Substitutions in a nanobody modelled against RidA

The target is the bacterial enamine deaminase RidA: MPKQFIRKFDASTYKHGARGIYSMAIRTRGDYVFLRGQTGFDLDGNFVGKGDPGAQAEQASRNIKQLMEEAGGSIKDVCKLTVYVTDVSYRPAVYRMIEKHFEGVHHCSTGVVVQGLALPELMVEIDAFAVIDR

The starting binder is a nanobody of 117 residues: QVQLVESGGGLVQAGGSLRLSCAASGIDLSGYILAWYRQDPGKQRALVARISNKRNTSYDDSVKGRFTISRDNAKNTVHLQMNSLKPEDTAVYYCNALNLDELVSYWGQGTQVTVSS

Folding the sequences together gives this model.
């Protein structure tokens, strides 16, 4: 079943603030893919982006893309992201990278500021849920 | 029950050396990313050295060339060799073990290192 995007935001409607890459809901059916939260650690255990929340978000996004491909899908199958940052000031750089790497996905999103992640140098963690249409 | 126990801290004069050890029980460190952190009063713990399960290492710039992290998977330990110690190296040092698959980490209780001038 193709994704049904409910209240889909379009970037062309919100030229200020770079909004419109999201949907308020997605109705779909298929194979469920649950991803462990992704960070600035690449899938081989190397840490990328010390002191740089944008670089950590970019690495987390690349991890999600690779895991989706290994699961037999693509980044377009992502339905939901939950984005954790350890400081509100990190959000602009983090969301610029998400917008870059998830262009055209129109996923649902939750953003939260938390007191900390598994290690003190971790500034960003991105949790993802996907459904592959098969 | 997982436990990490640091040892080897203490008082040393500037220019001296210490070897910190961290022994684990309740987990097998061989699959973990291991690290030493330091904490100054009122500050967040800061990474000093990290060693991956494939033995790739990284160091904070302030300690490169002076400190060496190593792991002994057979003895279930991680070590920090601290050479050419300076007064600014004075801190509480913690070992950390990160399970990359779960993004869950364990901490020891810390060991004090004090470097006198």
């Amino acid at each position: 079943m193709p994704k049904q995007f409910i209240r889909k935001f379009d970037a062309s409607t919100y030229k200020h603030g770079a909004r419109g890459i999201y949907s308020m809901a997605i109705r779909t059916r298929g194979d469920y893919v649950f991803l462990r939260g992704q960070t600035g650690f690449d899938l081989d255990g190397n840490f990328v982006g010390k002191g740089d929340p944008g670089a950590q978000a970019e690495q987390a996004s690349r991890n999600i893309k690779q895991l989706m491909e290994e699961a037999g899908g693509s980044i377009k199958d992502v339905c939901k992201l939950t984005v954790y940052v350890t400081d509100v000031s990190y959000r602009p750089a983090v969301y610029r990278m998400i917008e870059k790497h998830f262009e055209g996905v129109h996923h649902c999103s939750t953003g939260v500021v938390v007191q900390g992640l598994a290690l003190p140098e971790l500034m960003v963690e991105i949790d993802a849920f996907a459904v592959i249409d098969r | 029950q997982v436990q990490l126990v640091e040892s080897g801290g203490g008082l040393v004069q500037a220019g001296g050396s210490l070897r910190l050890s961290c022994a684990a029980s309740g987990i097998d460190l061989s699959g973990y990313i291991l690290a030493w952190y330091r904490q100054d009063p009122g500050k967040q713990r800061a990474l000093v050295a990290r060693i991956s399960n494939k033995r790739n290492t990284s160091y904070d710039d302030s300690v490169k060339g002076r400190f060496t992290i190593s792991r002994d998977n057979a003895k279930n330990t991680v070590h920090l060799q601290m050479n050419s110690l300076k007064p600014e190296d004075t801190a509480v040092y913690y070992c950390n073990a990160l399970n990359l698959d779960e993004l869950v980490s364990y901490w020891g209780q810390g060991t004090q290192v004090t470097v006198s001038s």

The site consists mostly of target loops: Arg36 to Lys50, which includes Phe41, and Ala118 to Leu122. The nanobody meets them with its three CDR loops and part of its framework. Numbering is sequential along each chain, with no antibody scheme applied. All structures are computed, and the effect of every sequence change is inferred from a prediction rather than measured. Each mutant is compared with the template, the best design up to that point. Substituted residues always belong to the binder, and the partners they touch belong to the target.

The first mutant is p.Ser52Asn/p.Leu98Phe/p.Asp101Glu. Ser52 in CDR2 has no lasting partner. In CDR3, Leu98 lies against target Phe41 and Leu119, and Asp101 makes a backbone hydrogen bond with Arg36. The predicted effect is positive, and this becomes the template. Asn52 hydrogen-bonds to target Asn46, Phe98 extends its reach to Ala118, and Glu101 keeps the backbone bond. The new polar link and the broader hydrophobic contact could both help, but their shares cannot be separated.

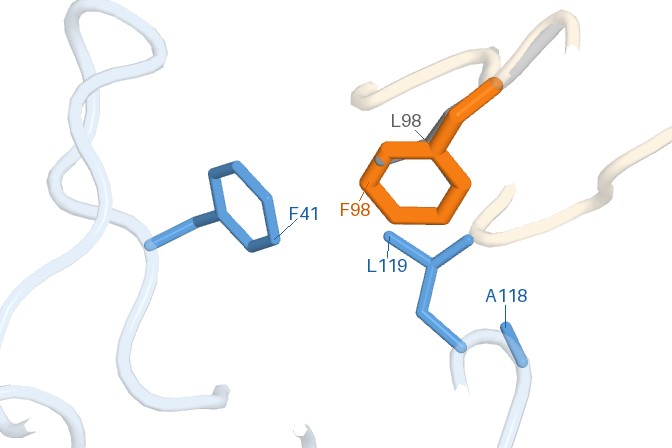
The p.Leu98Phe substitution beside target Phe41, Ala118 and Leu119, with the old side chain gray, the new one orange and target residues blue. In every panel, a dashed line is a polar contact in that particular model; the text counts only contacts that most of the models share.

In p.Arg50Gly/p.Phe98Leu/p.Leu103Asp, Arg50 of CDR2 starts against target Phe41, salt-bridged to Glu121. Phe98 covers Phe41, Ala118 and Leu119, while Leu103 of CDR3 rests on Arg36, Gly37 and Thr39. Computed binding goes down sharply, and the template stays. The model cannot place this binder reliably, perhaps because so much side-chain packing disappears at once.

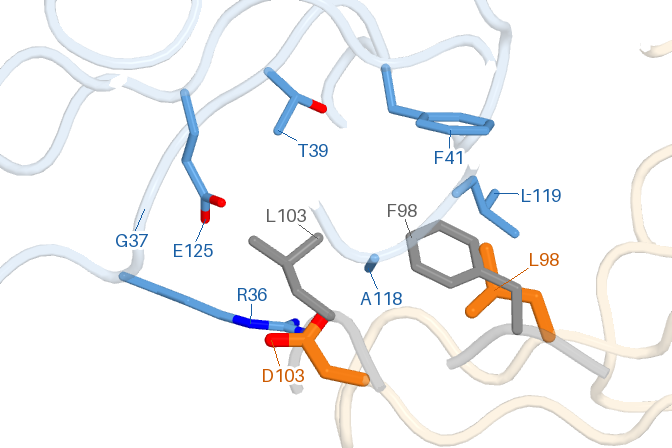
The p.Leu103Asp/p.Phe98Leu substitutions near target Arg36, Thr39, Phe41 and Leu119.

The mutant p.Arg50Tyr changes only the arginine that touches target Phe41 and pairs with Glu121. It is predicted to stabilize the complex and is carried forward. Tyr50 leans on target Phe47 and hydrogen-bonds to its backbone. Binder Leu47 also gains contact with Glu121, and Asn52 bonds to the backbone of target Gly45. A ring with a hydroxyl can pack and bond at once, which apparently outweighs the lost salt bridge.

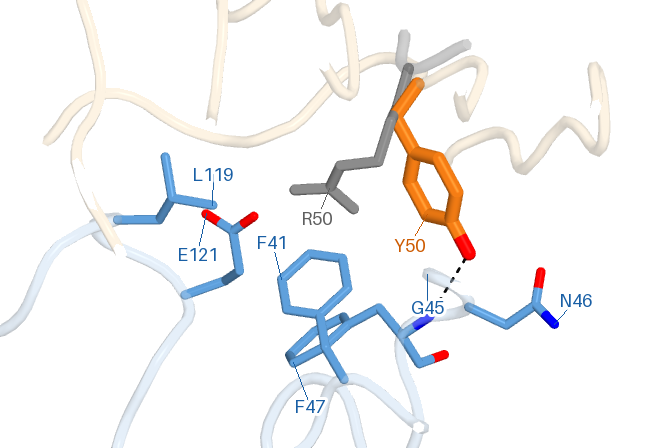
The p.Arg50Tyr substitution among target Phe41, Phe47 and Glu121.

Next, p.Phe98Tyr/p.Leu100Ile alters CDR3, where Phe98 sits on target Phe41, Ala118 and Leu119, and Leu100 touches Phe41 while bonding through its backbone to Arg36. The pair is predicted to be strongly deleterious and is discarded. Both new residues keep the same partners, so the contacts do not explain the drop. A hydroxyl in a hydrophobic patch, or isoleucine's branch close to the backbone, might be responsible.

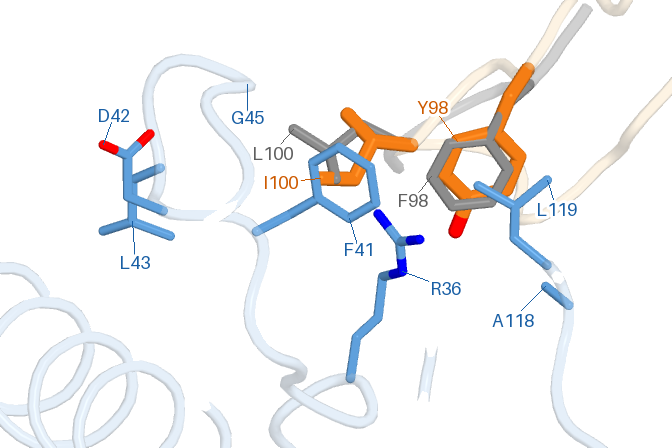
The p.Phe98Tyr/p.Leu100Ile substitutions near target Arg36, Phe41, Ala118 and Leu119.

In p.Tyr50Leu/p.Asn96Tyr/p.Ser105Trp, the residues replaced are Tyr50, the partner of target Phe47, and two in CDR3: Asn96, which grazes Leu119, and Ser105, which bonds to the backbone of Ala118. This mutant is far less likely to bind, by the model, and no dependable arrangement emerges. Leucine lacks the tyrosine's hydroxyl, and the two large new rings may crowd the target's Ala118 loop.

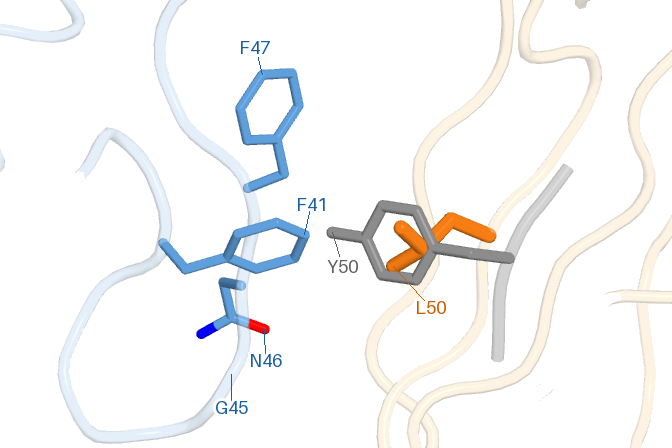
The p.Tyr50Leu substitution beside target Phe41, Asn46 and Phe47.

The mutant p.Asn52Arg/p.Phe98Ile replaces Asn52, which fits against target Gly45 and hydrogen-bonds to Asn46 and the backbones of Asp44 and Gly45. It also replaces the ring over Phe41, Ala118 and Leu119. The predicted effect is strongly negative, and the binder's position becomes uncertain. Arginine may be too long for the close polar contacts, and isoleucine may cover the hydrophobic patch poorly.

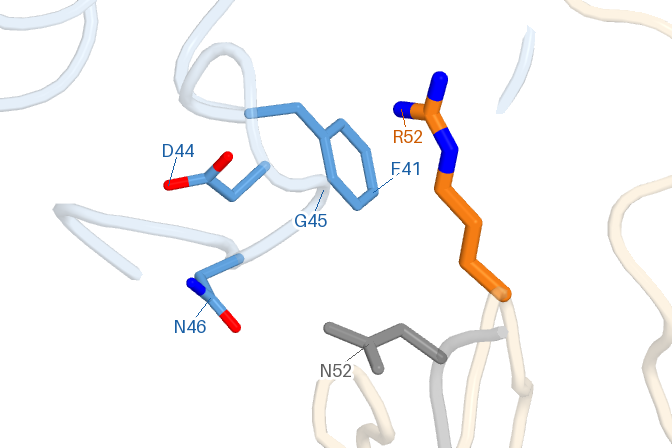
The p.Asn52Arg substitution beside target Asp44, Gly45 and Asn46.

On its own, p.Asn96Tyr changes a residue that only brushes target Leu119. It is predicted to destabilize the complex severely, leaving no trustworthy placement. A light contact need not mean spare room, and the ring probably does not fit. This substitution could by itself account for the loss in the earlier triple mutant containing it.

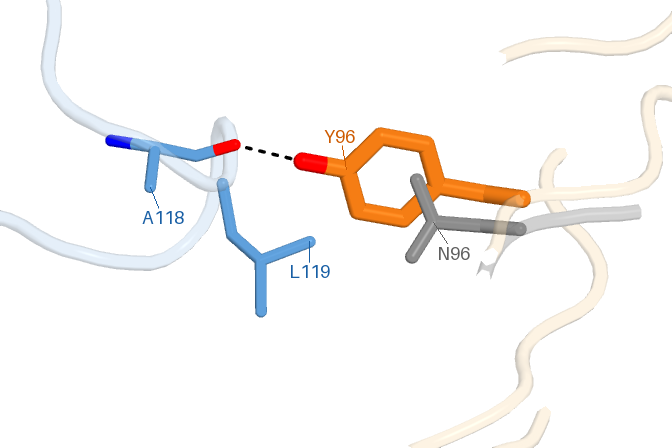
The p.Asn96Tyr substitution near target Ala118 and Leu119.

With p.Phe98Met/p.Leu103Asp, the old contacts are those of Phe98 with target Phe41, Ala118 and Leu119, and of Leu103 with Arg36. Computed binding falls steeply, and the model settles on no clear orientation. Aspartate might seem a natural partner for arginine, but it is short and costly to strip of water. Losing the ring at 98 is an equally possible cause.

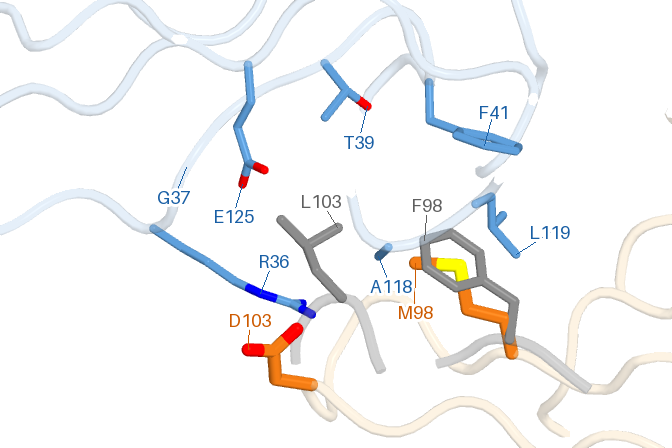
The p.Phe98Met/p.Leu103Asp substitutions near target Arg36, Phe41, Ala118 and Leu119.

The mutant p.Asn52Ser/p.Leu100Pro/p.Leu103Ala acts on the asparagine bonded to target Asp44, Gly45 and Asn46, and on both leucines at Arg36, of which Leu100 also meets Phe41. It is predicted to be highly deleterious, and its docking is unresolved. Serine and alanine have less reach, while proline restricts the backbone and lacks an amide hydrogen, so any of these could contribute.

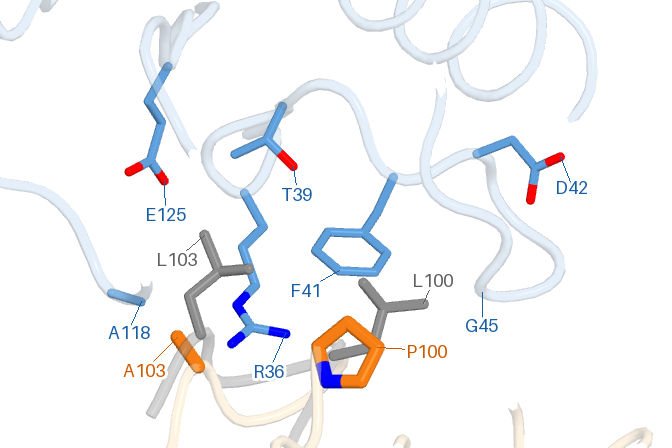
The p.Leu100Pro/p.Leu103Ala substitutions near target Arg36, Thr39 and Phe41.

In p.Leu103Met/p.Ser105Ala, Leu103 begins against target Arg36, and Ser105 is bonded to the backbone of Ala118. The model finds this mutant more likely to bind, and it becomes the template. Met103 keeps the Arg36 contact, while Ala105 only skims Ala118 and Leu119. The contacts offer no obvious reason for the gain, though flexible methionine may fit the arginine better. The serine's hydrogen bond appears dispensable here.

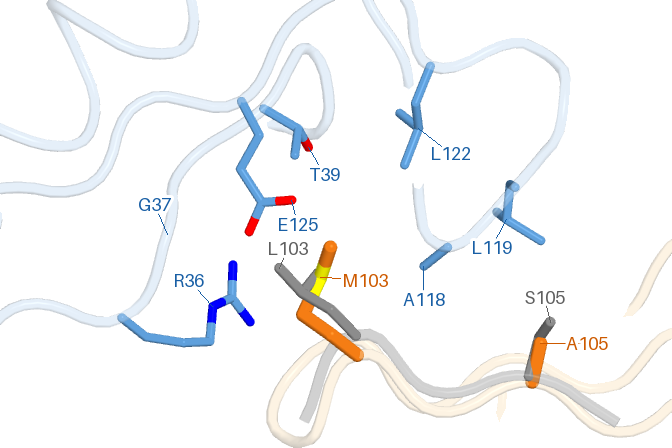
The p.Leu103Met/p.Ser105Ala substitutions near target Arg36, Ala118 and Leu119.

The pair p.Ile33Pro/p.Tyr50Trp replaces Ile33 of CDR1, which lies against target Phe41 and Gly45, and Tyr50, which engages Phe47. The predicted effect is negative and large, with no reliable complex to inspect. Proline may distort the binder's backbone, and tryptophan, though aromatic, is bulkier than tyrosine and has no hydroxyl.

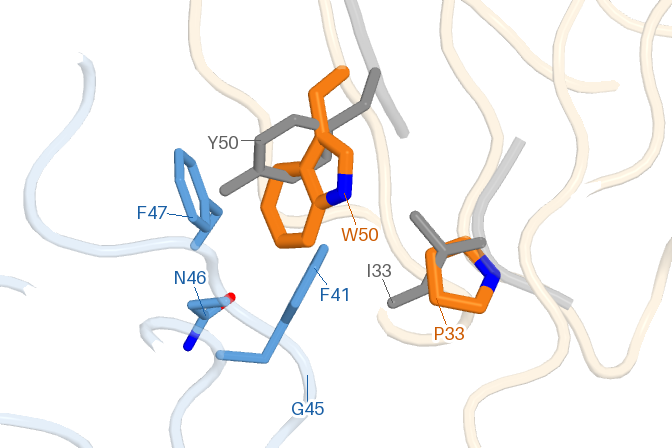
The p.Tyr50Trp/p.Ile33Pro substitutions near target Phe41, Gly45 and Phe47.

In p.Asn52Met/p.Lys54Asn/p.Asn96Tyr, Asn52 starts out bonded to target Gly45 and Asn46, Lys54 of CDR2 forms a salt bridge with Asp44, and Asn96 just reaches Leu119. Computed binding drops markedly, and the binder's placement is doubtful. Polar links are given up, but Tyr96 is already very damaging alone in the predictions, so little can be concluded about the CDR2 substitutions.

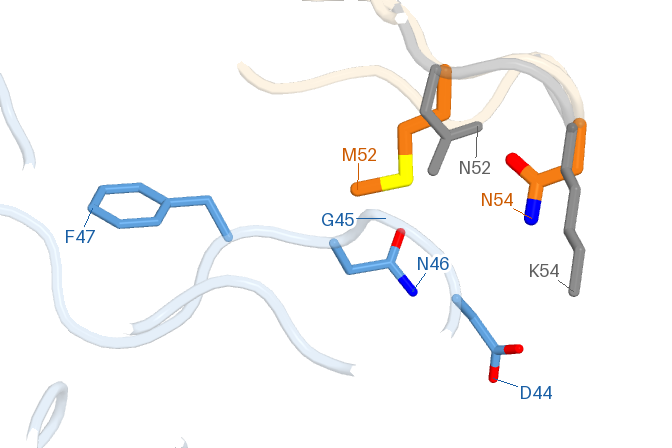
The p.Asn52Met/p.Lys54Asn substitutions, overlaid on the template's pose, beside target Asp44, Gly45 and Asn46.

The single substitution p.Leu100Ser concerns the leucine that touches target Phe41 and makes a backbone bond with Arg36. It is predicted to destabilize the complex greatly. Ser100 retains both partners, while binder Met103 shifts from Arg36 to Thr39. A small polar side chain probably covers Phe41 less well. Keeping the same partners does not guarantee the same quality of fit.

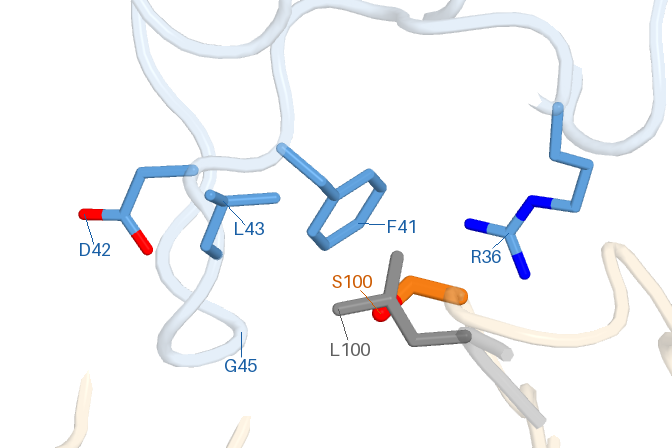
The p.Leu100Ser substitution near target Arg36, Phe41 and Gly45.

The mutant p.Ile33Pro/p.Tyr50Asn again changes the isoleucine at target Phe41 and Gly45 and the tyrosine at Phe47. By the model it is much less likely to bind, and it has no well-defined position. Asparagine can hydrogen-bond but lacks tyrosine's reach and ring. Since Pro33 accompanies both Trp50 and Asn50, it could be behind both losses.

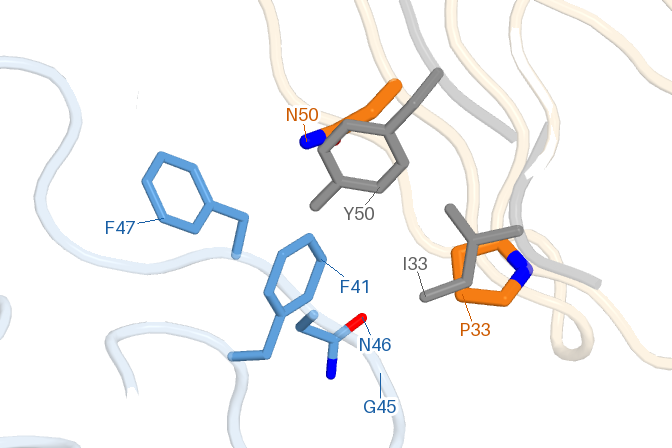
The p.Tyr50Asn/p.Ile33Pro substitutions near target Phe41, Gly45 and Phe47.

With p.Phe98Val, only the ring spanning target Phe41, Ala118 and Leu119 is exchanged. The substitution is predicted to be strongly deleterious. Val98 touches Leu119 alone, so being hydrophobic seems insufficient: the side chain apparently must also reach Phe41 on the other target loop.

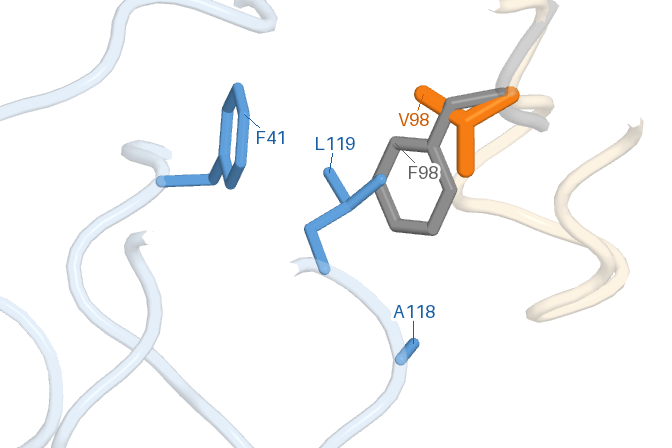
The p.Phe98Val substitution beside target Phe41, Ala118 and Leu119.

The mutant p.Tyr50Arg/p.Phe98Leu/p.Met103Leu restores starting residues in place of Tyr50 at target Phe47, Phe98 at Phe41, Ala118 and Leu119, and Met103 at Arg36. Computed binding goes down, and the template is kept. Arg50 recovers Phe41 and the Glu121 salt bridge, Leu98 touches only Phe41, Leu103 stays on Arg36, and Leu100 gains Gly45. However, binder Leu47, Asn52 and Asn56 lose hydrogen bonds to target Lys50, Gly45 and Asn46, respectively. Those losses and the thinner coverage at 98 plausibly outweigh the salt bridge.

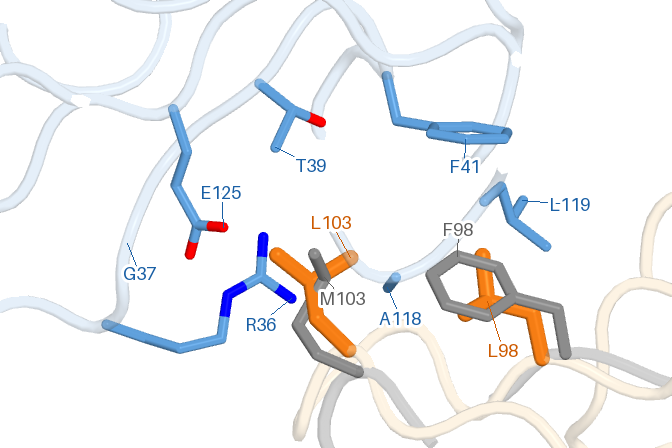
The p.Met103Leu/p.Phe98Leu substitutions near target Arg36, Phe41, Ala118 and Leu119.

In p.Ser30Arg/p.Tyr50Arg/p.Glu101Gly, Ser30 of CDR1 has no regular partner, Tyr50 engages target Phe47, and Glu101 makes a backbone bond with Arg36. The predicted effect is negative, so the template stands. Arg30 finds no consistent contact, Gly101 only grazes Arg36, and Arg50 returns to Phe41 and Glu121. The same hydrogen bonds from binder Leu47, Asn52 and Asn56 disappear again, suggesting that Tyr50 helps hold its neighbours against this target loop.

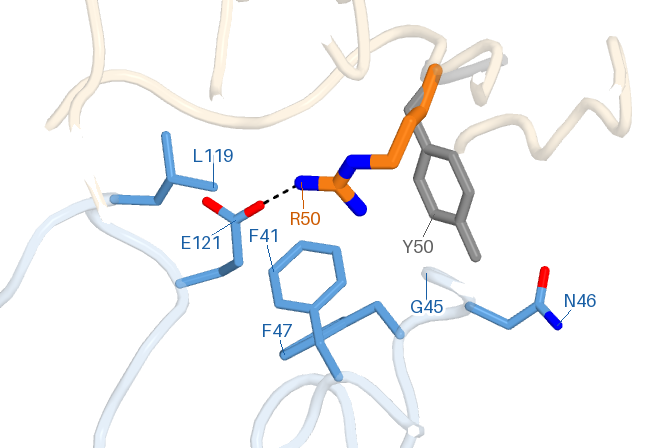
The p.Tyr50Arg substitution among target Phe41, Phe47 and Glu121.

The mutant p.Ile33Ala/p.Tyr50Leu/p.Leu100Thr replaces Ile33 at target Phe41 and Gly45, Tyr50 at Phe47, and Leu100 at Phe41 and Arg36. It is predicted to destabilize the complex heavily, and no convincing orientation remains. Shrinking side chains around Phe41 while removing the tyrosine probably leaves too little support, though no single substitution can be blamed.

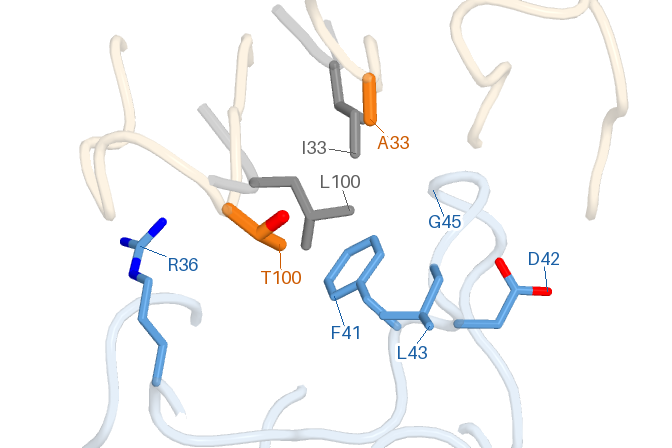
The p.Leu100Thr/p.Ile33Ala substitutions near target Arg36, Phe41 and Gly45.

The best design overall carries p.Arg50Tyr/p.Ser52Asn/p.Leu98Phe/p.Asp101Glu/p.Leu103Met/p.Ser105Ala. The model places it confidently and finds it far more likely to bind than the starting nanobody.

Its sequence is: QVQLVESGGGLVQAGGSLRLSCAASGIDLSGYILAWYRQDPGKQRALVAYINNKRNTSYDDSVKGRFTISRDNAKNTVHLQMNSLKPEDTAVYYCNAFNLEEMVAYWGQGTQVTVSS

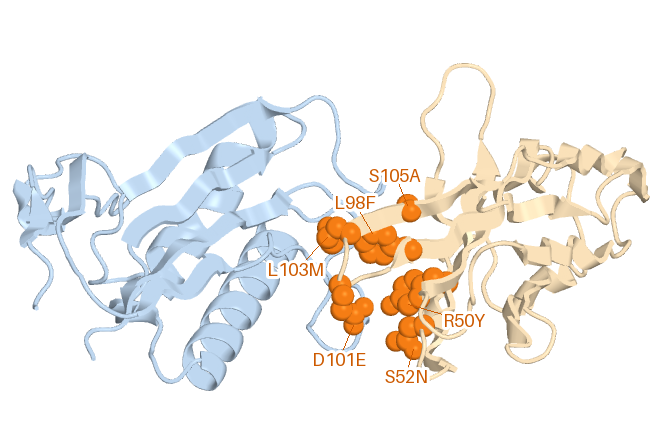
The final complex, with the target pale blue, the binder pale orange and side chains that differ from the start as orange spheres.

The predictions favor a binder that surrounds target Phe41 with hydrophobic side chains: phenylalanine at 98, spanning to Ala118 and Leu119, with leucine at 100 and isoleucine at 33. Along target Asp44 to Phe47, they favor tyrosine at 50, supported by Asn52, Lys54 and Asn56. At target Arg36, the preferred design uses backbone bonds from 100 and 101 and an uncharged, flexible side chain at 103, with a small alanine at 105 nearby. Framework contacts, never varied here, complete the interface: binder Tyr37, Gln44, Leu47 and Trp107 gather around target Pro120 and Glu121, and Asp60 pairs with target Lys50.

The clearest things to avoid, each tested alone, are tyrosine at 96, valine at 98 and serine at 100. Arginine at 50 is predicted to be workable but inferior to tyrosine. Proline at 33 or 100 and aspartate at 103 are also suspect, although they appear only alongside other substitutions.